The target was the HTH merR-type domain-containing protein from Candidatus Shapirobacteria.

Target sequence: MSPIKTVVTKNGICYTKEATNGVSFSLTAAEVMKIYHTTKSTLFRQEKNYELAIPRSLNLHSARLYDDQILLRLAHTIRNIQVSDLPDKIVITGPTGNQAILPKRR

Starting minibinder: NLSYSEILDRTFDKLERIYKDDPEALRIIRELREITRKFAVPGEGAPAVITMPLPDGEFIDIGFADQEKFNEARDLAMELIDYLERKKQ

Predicted complex (target, then binder):
């Protein structure tokens, strides 16, 4: 994974800004909860338990940005998640059949 | 305080200015701008987000609620980056 820099701490919220050579693609927490069929408290607990550094958006009201690498790690911590890890994308299928197709970071 | 749409407008104005002499880059930027203008959504209401680097080293996050429009924006963003990288050859 490319290095991620923490940019700003505001009211205990850490913002991450990273200079990269390409475009990255993420899901927000609401979509992750929908796909993984889990609750906010469960999702945030897994973030803490597995020390996932979730970047926050500066211009989307501090939204958590779950990229392909974070989503793959979460899939190992939350039950009944199917993952297809392809060269150019990931496909994540949750226990209710909800699916996300996310291009990999470039 | 600038609104989300004002931030996006300023960002695309800057991109079009930087690439004003490159018609192919401008075409892609303008197509991406139009999809963004019509379909981008702010905040936690956006299930999917494109994070795009800017020439000044900053980033812009563009959220989409419609999967089909996210896919269209994704393809345009990737096309732009691929074009700009070929041009740097």
């Amino acid at each position: 994974m490319s290095p991620i820099k923490t940019v700003v701490t505001k009211n205990g919220i850490c913002y991450t800004k990273e200079a990269t050579n390409g475009v990255s693609f993420s899901l927000t927490a609401a979509e992750v909860m929908k796909i993984y069929h889990t609750t906010k408290s469960t999702l945030f607990r897994q973030e803490k338990n597995y020390e996932l550094a979730i970047p926050r958006s500066l211009n989307l009201h501090s939204a958590r940005l779950y990229d392909d690498q974070i989503l793959l790690r979460l899939a190992h911590t939350i039950r009944n998640i199917q993952v297809s890890d392809l060269p150019d994308k990931i496909v994540i299928t949750g226990p209710t059949g909800n699916q996300a197709i996310l291009p990999k970071r470039r | 305080n600038l609104s989300y749409s004002e931030i996006l407008d300023r960002t695309f104005d800057k991109l079009e200015r930087i690439y004003k002499d490159d018609p192919e880059a401008l075409r892609i930027i303008r197509e991406l701008r139009e999809i963004t203008r019509k379909f981008a959504v702010p905040g936690e209401g956006a299930p999917a987000v494109i994070t795009m680097p800017l020439p000044d080293g900053e980033f812009i996050d563009i959220g989409f609620a419609d999967q089909e429009k996210f896919n269209e924006a994704r393809d345009l963003a990737m096309e732009l980056i691929d074009y700009l990288e070929r041009k740097k050859q």

Every structure and every gain, loss or tie described here is a computational estimate, not a measurement.

## Variant 1: P47→S

P47, in the binder's first strand, shared a backbone hydrogen bond with target T28 and rested against target E31. The predicted effect of P47→S was strongly positive, and this variant became the baseline.

Serine kept both contacts and added a hydrogen bond from its backbone to T28. Proline has no amide hydrogen to donate, so replacing it probably let the strand bond more fully with the target. The binder's Y4 also reached target N59, while its E58 lost a salt bridge to target K17.

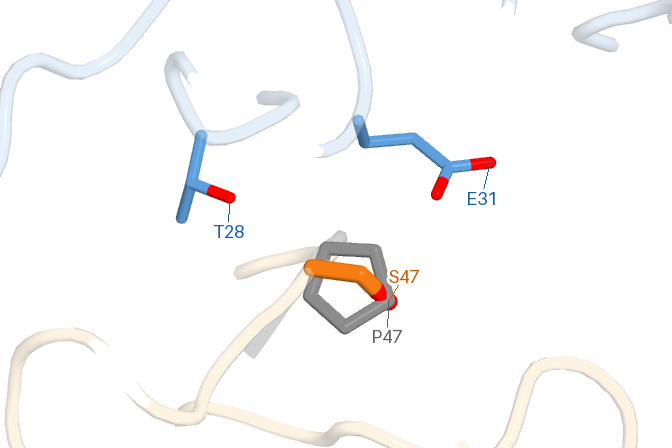
P47→S beside target T28 and E31, with the old side chain in gray, the new one in orange and target residues in blue. These views use one predicted model apiece and draw its polar contacts as dashes; the text follows the consensus of the predictions, so the two can differ.

## Variant 2: F70→V + K88→N

Both positions lay in the binder's third helix, where F70 contacted target F25 and L102 and K88 had no lasting partner on the target. Predicted binding was essentially unchanged, so the baseline stayed.

Valine still reached F25 but not L102, and N88 remained out of contact. Binder I50 and R74 also left F25, while A48 met it and I50 found target V23. This reshuffling may have compensated for the missing ring.

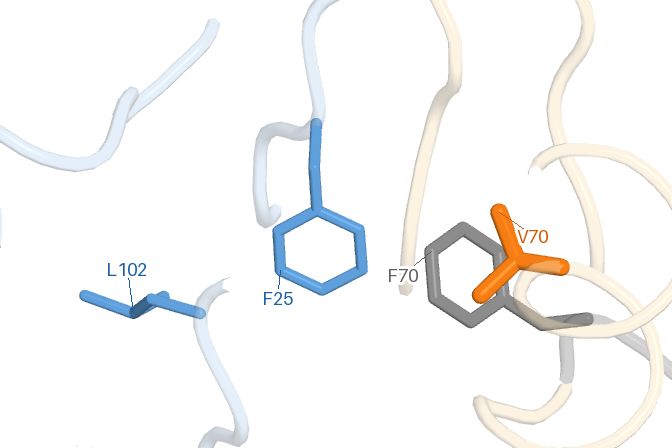
F70→V with target F25 and L102.

## Variant 3: Y4→W + P53→D

Y4, in the binder's first helix, lay against target N59 and L60, and P53, in the first strand, against target G22 and V23. The calculation had no real preference between this pair and the baseline, which was retained.

Tryptophan only grazed N59. Aspartate gave up V23 but formed a salt bridge with target K17 and hydrogen bonds to T20 and the backbone of N21 and G22. Those gains may have been offset by the weaker contact at position 4, or by the cost of taking a charge out of water.

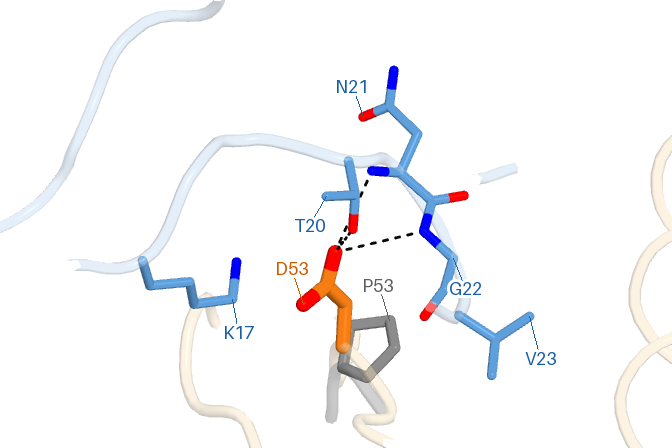
P53→D among target K17, T20, N21, G22 and V23.

## Variant 4: G43→M + F59→M

The binder's loop residue G43 brushed target L60 and H61, while F59, in the second strand, leaned on target K17 and A19. This variant was a poorer predicted binder and was dropped.

M43 reached target L60 and A63, M59 kept only K17, and binder Y4 lost target N59. Glycine permits backbone angles that other residues find costly, so the loop may have been strained, although the two replacements cannot be separated.

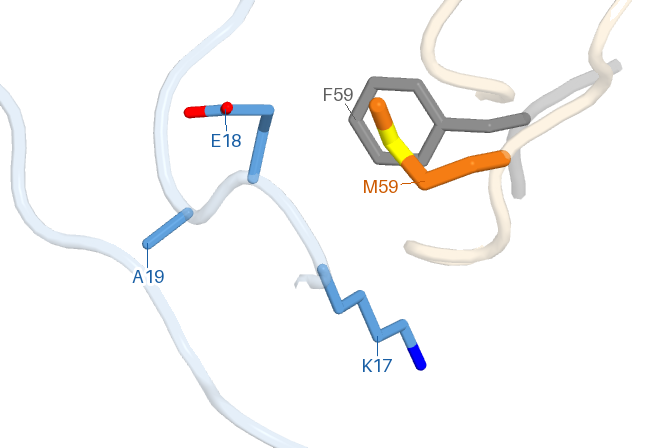
F59→M next to target K17, E18 and A19.

## Variant 5: M78→D + E85→K

In the binder's third helix, M78 touched target F25 and R106, and E85 formed a salt bridge with that same arginine. The calculation disfavored the combination, and the baseline stood.

D78 paired with target R105 instead, and K85 moved to target N21. Binder D82 also lost its salt bridge to R106, and R74 left target P103. The new polar contacts apparently did not repay the loss of nonpolar cover on F25 and of charge pairing with R106.

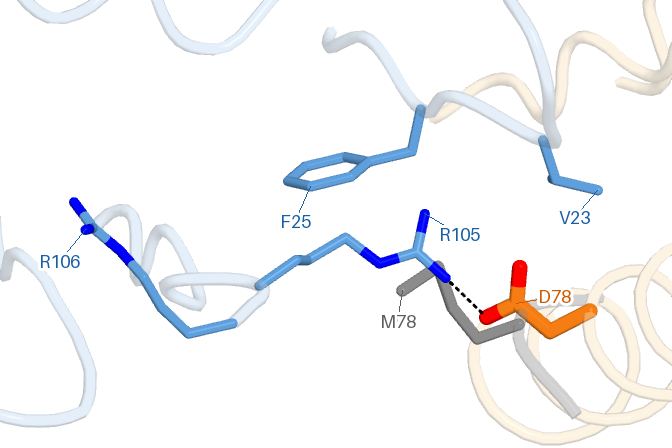
M78→D with target V23, F25, R105 and R106.

## Variant 6: A77→E + E85→K

This variant combined the same charge reversal at E85, the binder's partner for target R106, with a replacement at A77, a third-helix residue in slight contact with target V23. It was predicted to bind far worse and was discarded.

The calculation could not place the binder reliably, so no new contacts could be read. Plausibly, glutamate put a charge against a nonpolar patch while lysine put a positive charge near R106.

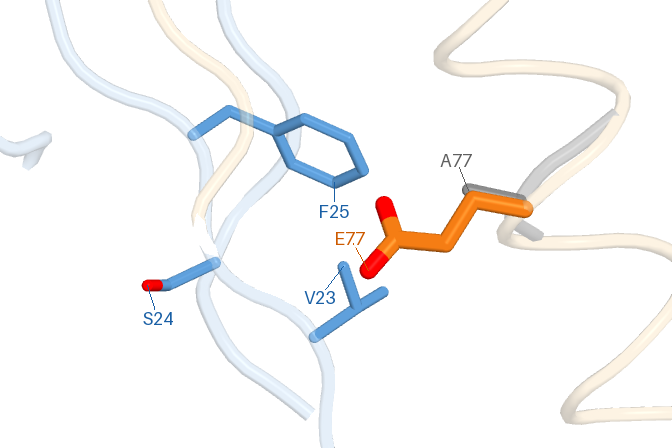
A77→E near target V23, S24 and F25, with the variant laid onto the earlier design's pose.

## Variant 7: R74→H + M78→T

These binder residues sat a helical turn apart, R74 against target F25 and P103 and M78 against target F25 and R106. The predicted effect was strongly negative, and neither replacement was kept.

H74 only skimmed target V23 and F25, and T78 made little contact even with V23. Binder I50 also lost F25, and F59 lost target A19. The shorter side chains probably could not span the gap between helix and target, and threonine is also a weaker helix former than methionine.

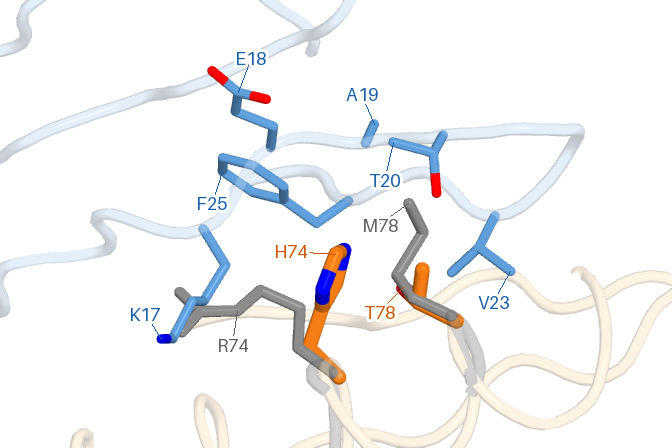
R74→H + M78→T with target K17 to T20, V23 and F25, the old binder laid onto the new pose.

## Variant 8: F59→Q + Q67→M

Binder F59 rested on target K17 and A19, whereas Q67, in the third helix, had no persistent contact with the target. The calculation favored this variant, making it the new baseline.

Q59 held no consistent contact in this model, but M67 settled against target E31, and binder P53 reached target T20. Methionine can lie along the nonpolar stem of a glutamate, which may have helped. Credit cannot be assigned to either replacement, though the ring at 59 was evidently dispensable here.

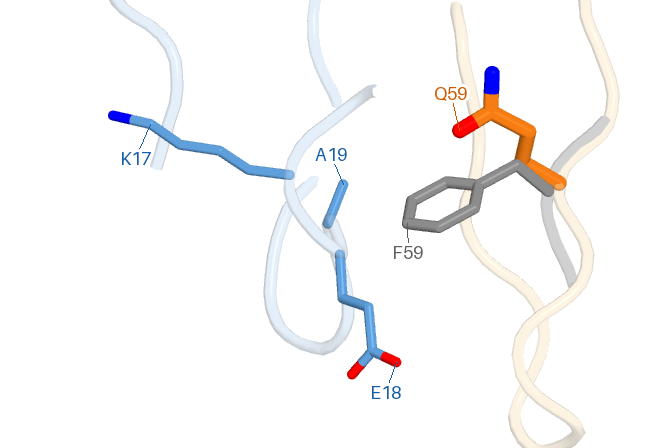
F59→Q alongside target K17, E18 and A19.

## Variant 9: G43→A + E85→F

Binder G43 was in light contact with target L60 and H61, and E85 was paired with target R106. With both replaced, the design was predicted to bind worse, so the baseline remained.

Alanine sat more closely against L60 and H61, but F85 found no regular partner. Binder P53 lost target T20, and F70 lost target L102. The missing salt bridge is a likely contributor, as is a less accommodating loop without glycine.

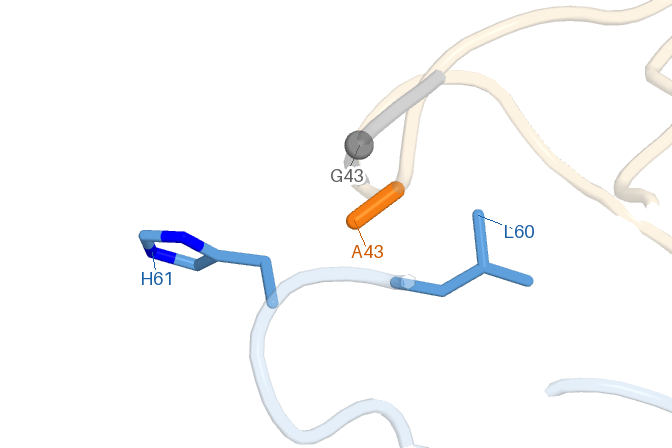
G43→A beside target L60 and H61.

## Variant 10: I81→L

I81, in the binder's third helix, lay against target V23. The predicted effect of I81→L was neutral, and isoleucine was retained.

Leucine kept V23 and also touched target R106. The two side chains have the same size and similar chemistry, so this position seemed to accept either shape, with the extra contact bringing no clear benefit.

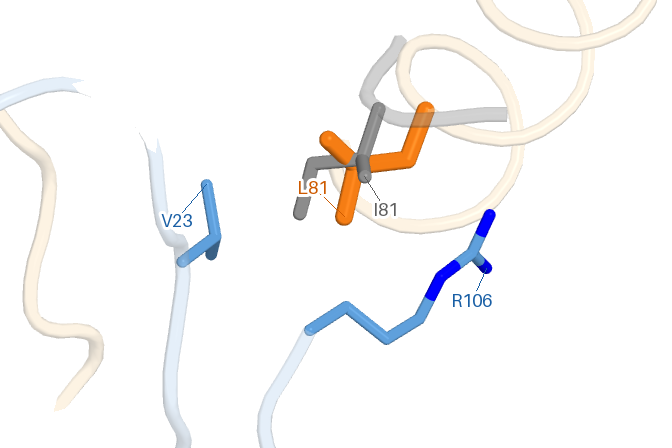
I81→L with target V23 and R106.

## Variant 11: R74→F

In the baseline, binder R74 lay across target F25 and P103 and donated a hydrogen bond to the backbone of target I101. The lone replacement R74→F gave a poorer predicted binder and was not carried forward.

Phenylalanine contacted target V23, S24 and F25, and the binder shifted. Its I81 and D82 met target N21, while I50 lost target F25 and M67 lost target E31. Arginine offers a long nonpolar stem with a hydrogen-bonding tip, and that combination probably held the helix in place as a ring could not.

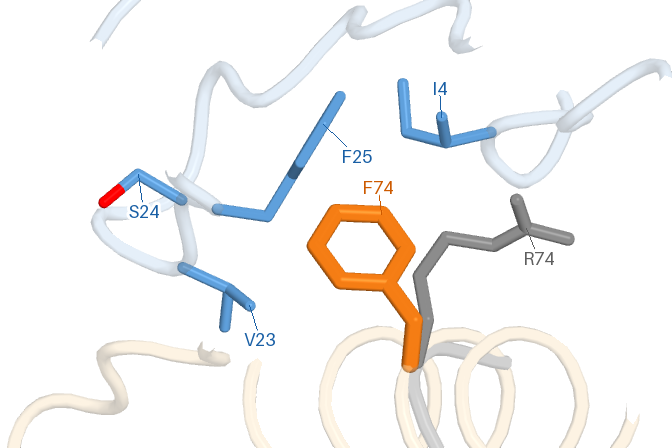
R74→F with target I4, V23, S24 and F25, the old binder laid onto the new pose.

## Variant 12: G43→L + F70→I

Before this change, binder G43 grazed target L60 and H61, and F70 touched target F25 and L102. The predicted effect was negative, leaving the baseline in place.

L43 contacted target A63, and I70 kept only F25. Binder M67 moved from target E31 to F25, M78 moved from F25 to V23, and I81 lost V23. Since variant 2 had lost L102 without a predicted penalty, the loop replacement or these wider rearrangements may have mattered more.

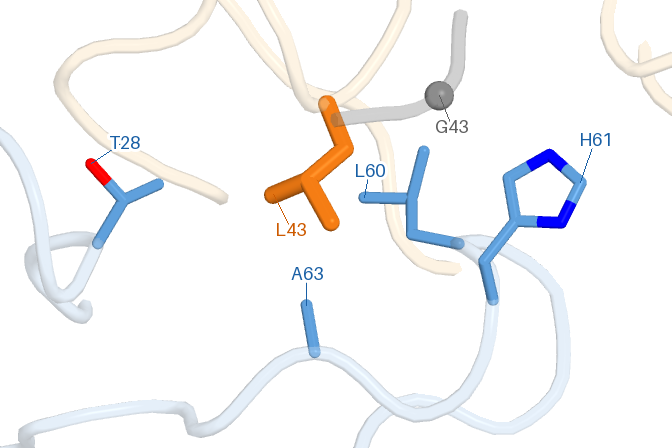
G43→L near target T28, L60, H61 and A63.

## Variant 13: G63→N + F70→L

G63, in the binder's second strand, only just reached target L60, and F70 again started against target F25 and L102. The calculation strongly disfavored this pair, and it was set aside.

N63 pressed against L60, L70 retained only F25, and the binder changed position. Its V49 and D61 both lost L60. A side chain at 63 may have crowded the space that target leucine occupied, though a contribution from F70→L cannot be excluded.

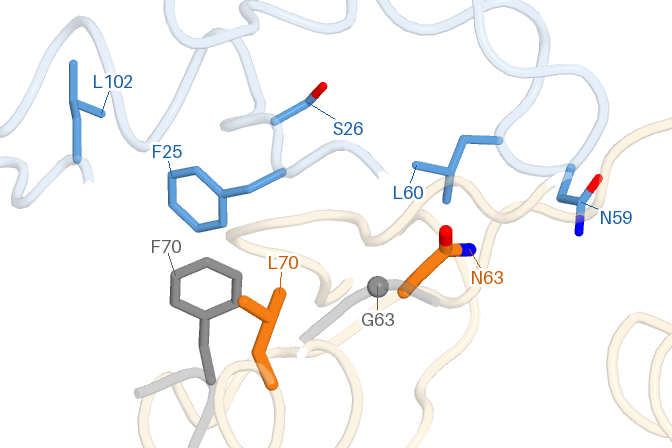
G63→N + F70→L with target F25, S26, N59, L60 and L102.

## Variant 14: D61→E + M67→Q

D61, in the binder's second strand, hydrogen-bonded to target S57 and touched target L60, while M67 rested on target E31. The result was a much poorer predicted binder, and the baseline was kept.

E61 still touched S57, but lost that hydrogen bond and the L60 contact, bonding instead to the backbone of target L58 and N59. Q67 left E31 and merely brushed target Q99. Glutamate's extra carbon probably spoiled a fit suited to aspartate, and undoing Q67→M may have added to the cost.

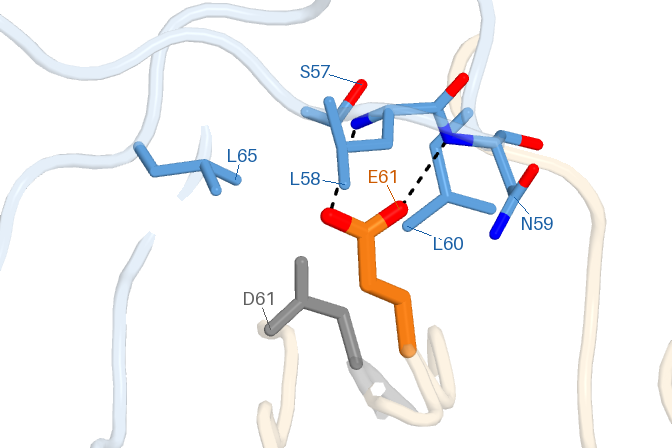
D61→E among target S57, L58, N59, L60 and L65.

## Variant 15: G43→A + I50→G

Binder G43 sat at the edge of target L60 and H61, and I50, in the first strand, lay against target F25. Together the replacements had a large negative predicted effect and were rejected.

No dependable arrangement of the complex emerged. G43→A had appeared in the milder setback of variant 9, which casts suspicion on I50→G without isolating it. Glycine would remove a nonpolar contact and could loosen the strand that paired with the target.

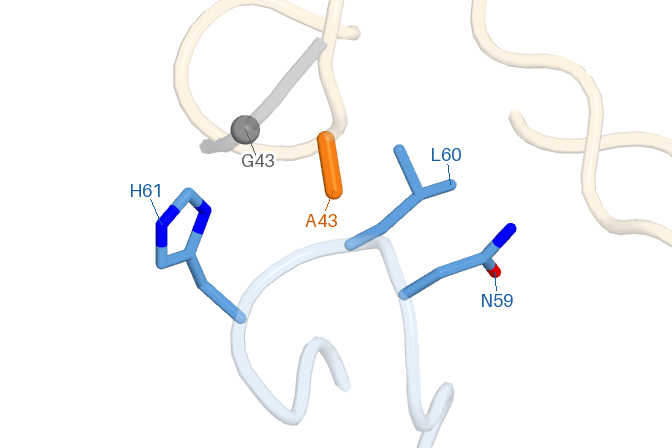
G43→A near target N59, L60 and H61, with the variant laid onto the earlier design's pose.

## Variant 16: T11→V + A77→F

T11, in the binder's first helix, made no sustained contact with the target, while A77 now touched target F25. This variant was predicted to bind better and took over as the baseline.

F77 covered both target V23 and F25, although binder P53 lost target T20 and M78 lost target R106. A large nonpolar ring plausibly filled space that alanine had left open, consistent with the poor showing of the variant carrying glutamate here. V11 stayed clear of the target but could have helped through the binder's own fold.

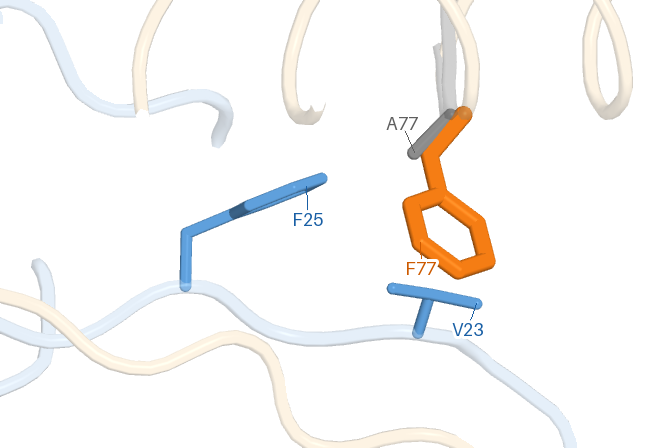
A77→F against target V23 and F25.

## Variant 17: A48→S

A48, in the binder's first strand, made only glancing contact with target S26, L27 and T28. A48→S was neither favored nor disfavored by the calculation, so alanine stayed.

Serine brushed the same residues, and its hydroxyl apparently found no useful partner on the target.

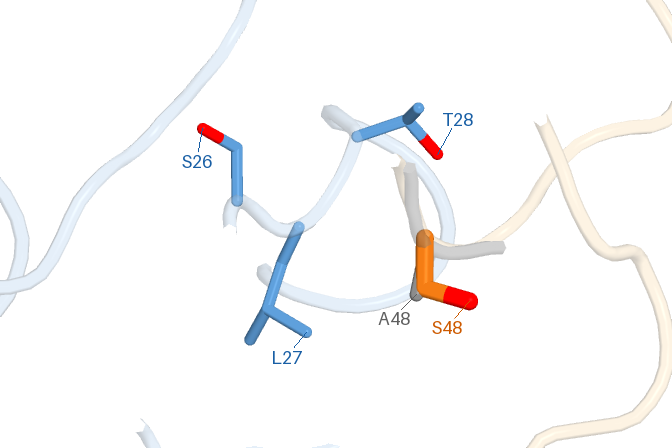
A48→S beside target S26, L27 and T28.

## The final design

The best design was variant 16, carrying T11→V + P47→S + F59→Q + Q67→M + A77→F. It was a far better predicted binder than the starting design, with a confidently modelled interface.

Final sequence: NLSYSEILDRVFDKLERIYKDDPEALRIIRELREITRKFAVPGEGASAVITMPLPDGEQIDIGFADMEKFNEARDLFMELIDYLERKKQ

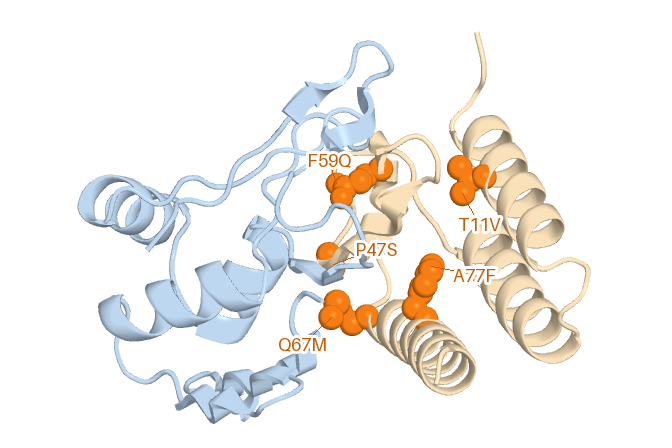
The whole final complex, with the target in pale blue, the binder in pale orange and side chains that differ from the start as orange spheres.

## What this target wants

The predictions favored a binder strand paired with the target's backbone, with S47, V49 and T51 bonding to target T28, S26 and S24. Serine in place of proline at 47 was the clearest single gain. Nonpolar side chains accompanied this pairing, V49 against target L60 and L65 and I50 against target F25.

They also favored nonpolar cover over target V23 and F25 from the third helix: phenylalanine at 77, methionine at 78 and isoleucine or leucine at 81. Position 70 shared this patch, though one variant tolerated valine there. Around it, the preferred designs had R74 reaching the backbone of target I101, E85 pairing with target R106, D61 bonding to target S57 and M67 lying on target E31. Position 59 did not need a ring, and its glutamine bonded to the backbone of target A19 in the final model.

The calculations argued against a ring at 74 and, less certainly because these replacements came in pairs, against acidic residues at 77 or 78, shorter side chains at 74 and 78, glycine at 50, glutamate at 61 and loss of the acid at 85. Every variant that replaced G43 or G63 was also disfavored, even when the new side chain added contacts, so the predictions supported leaving both as glycine.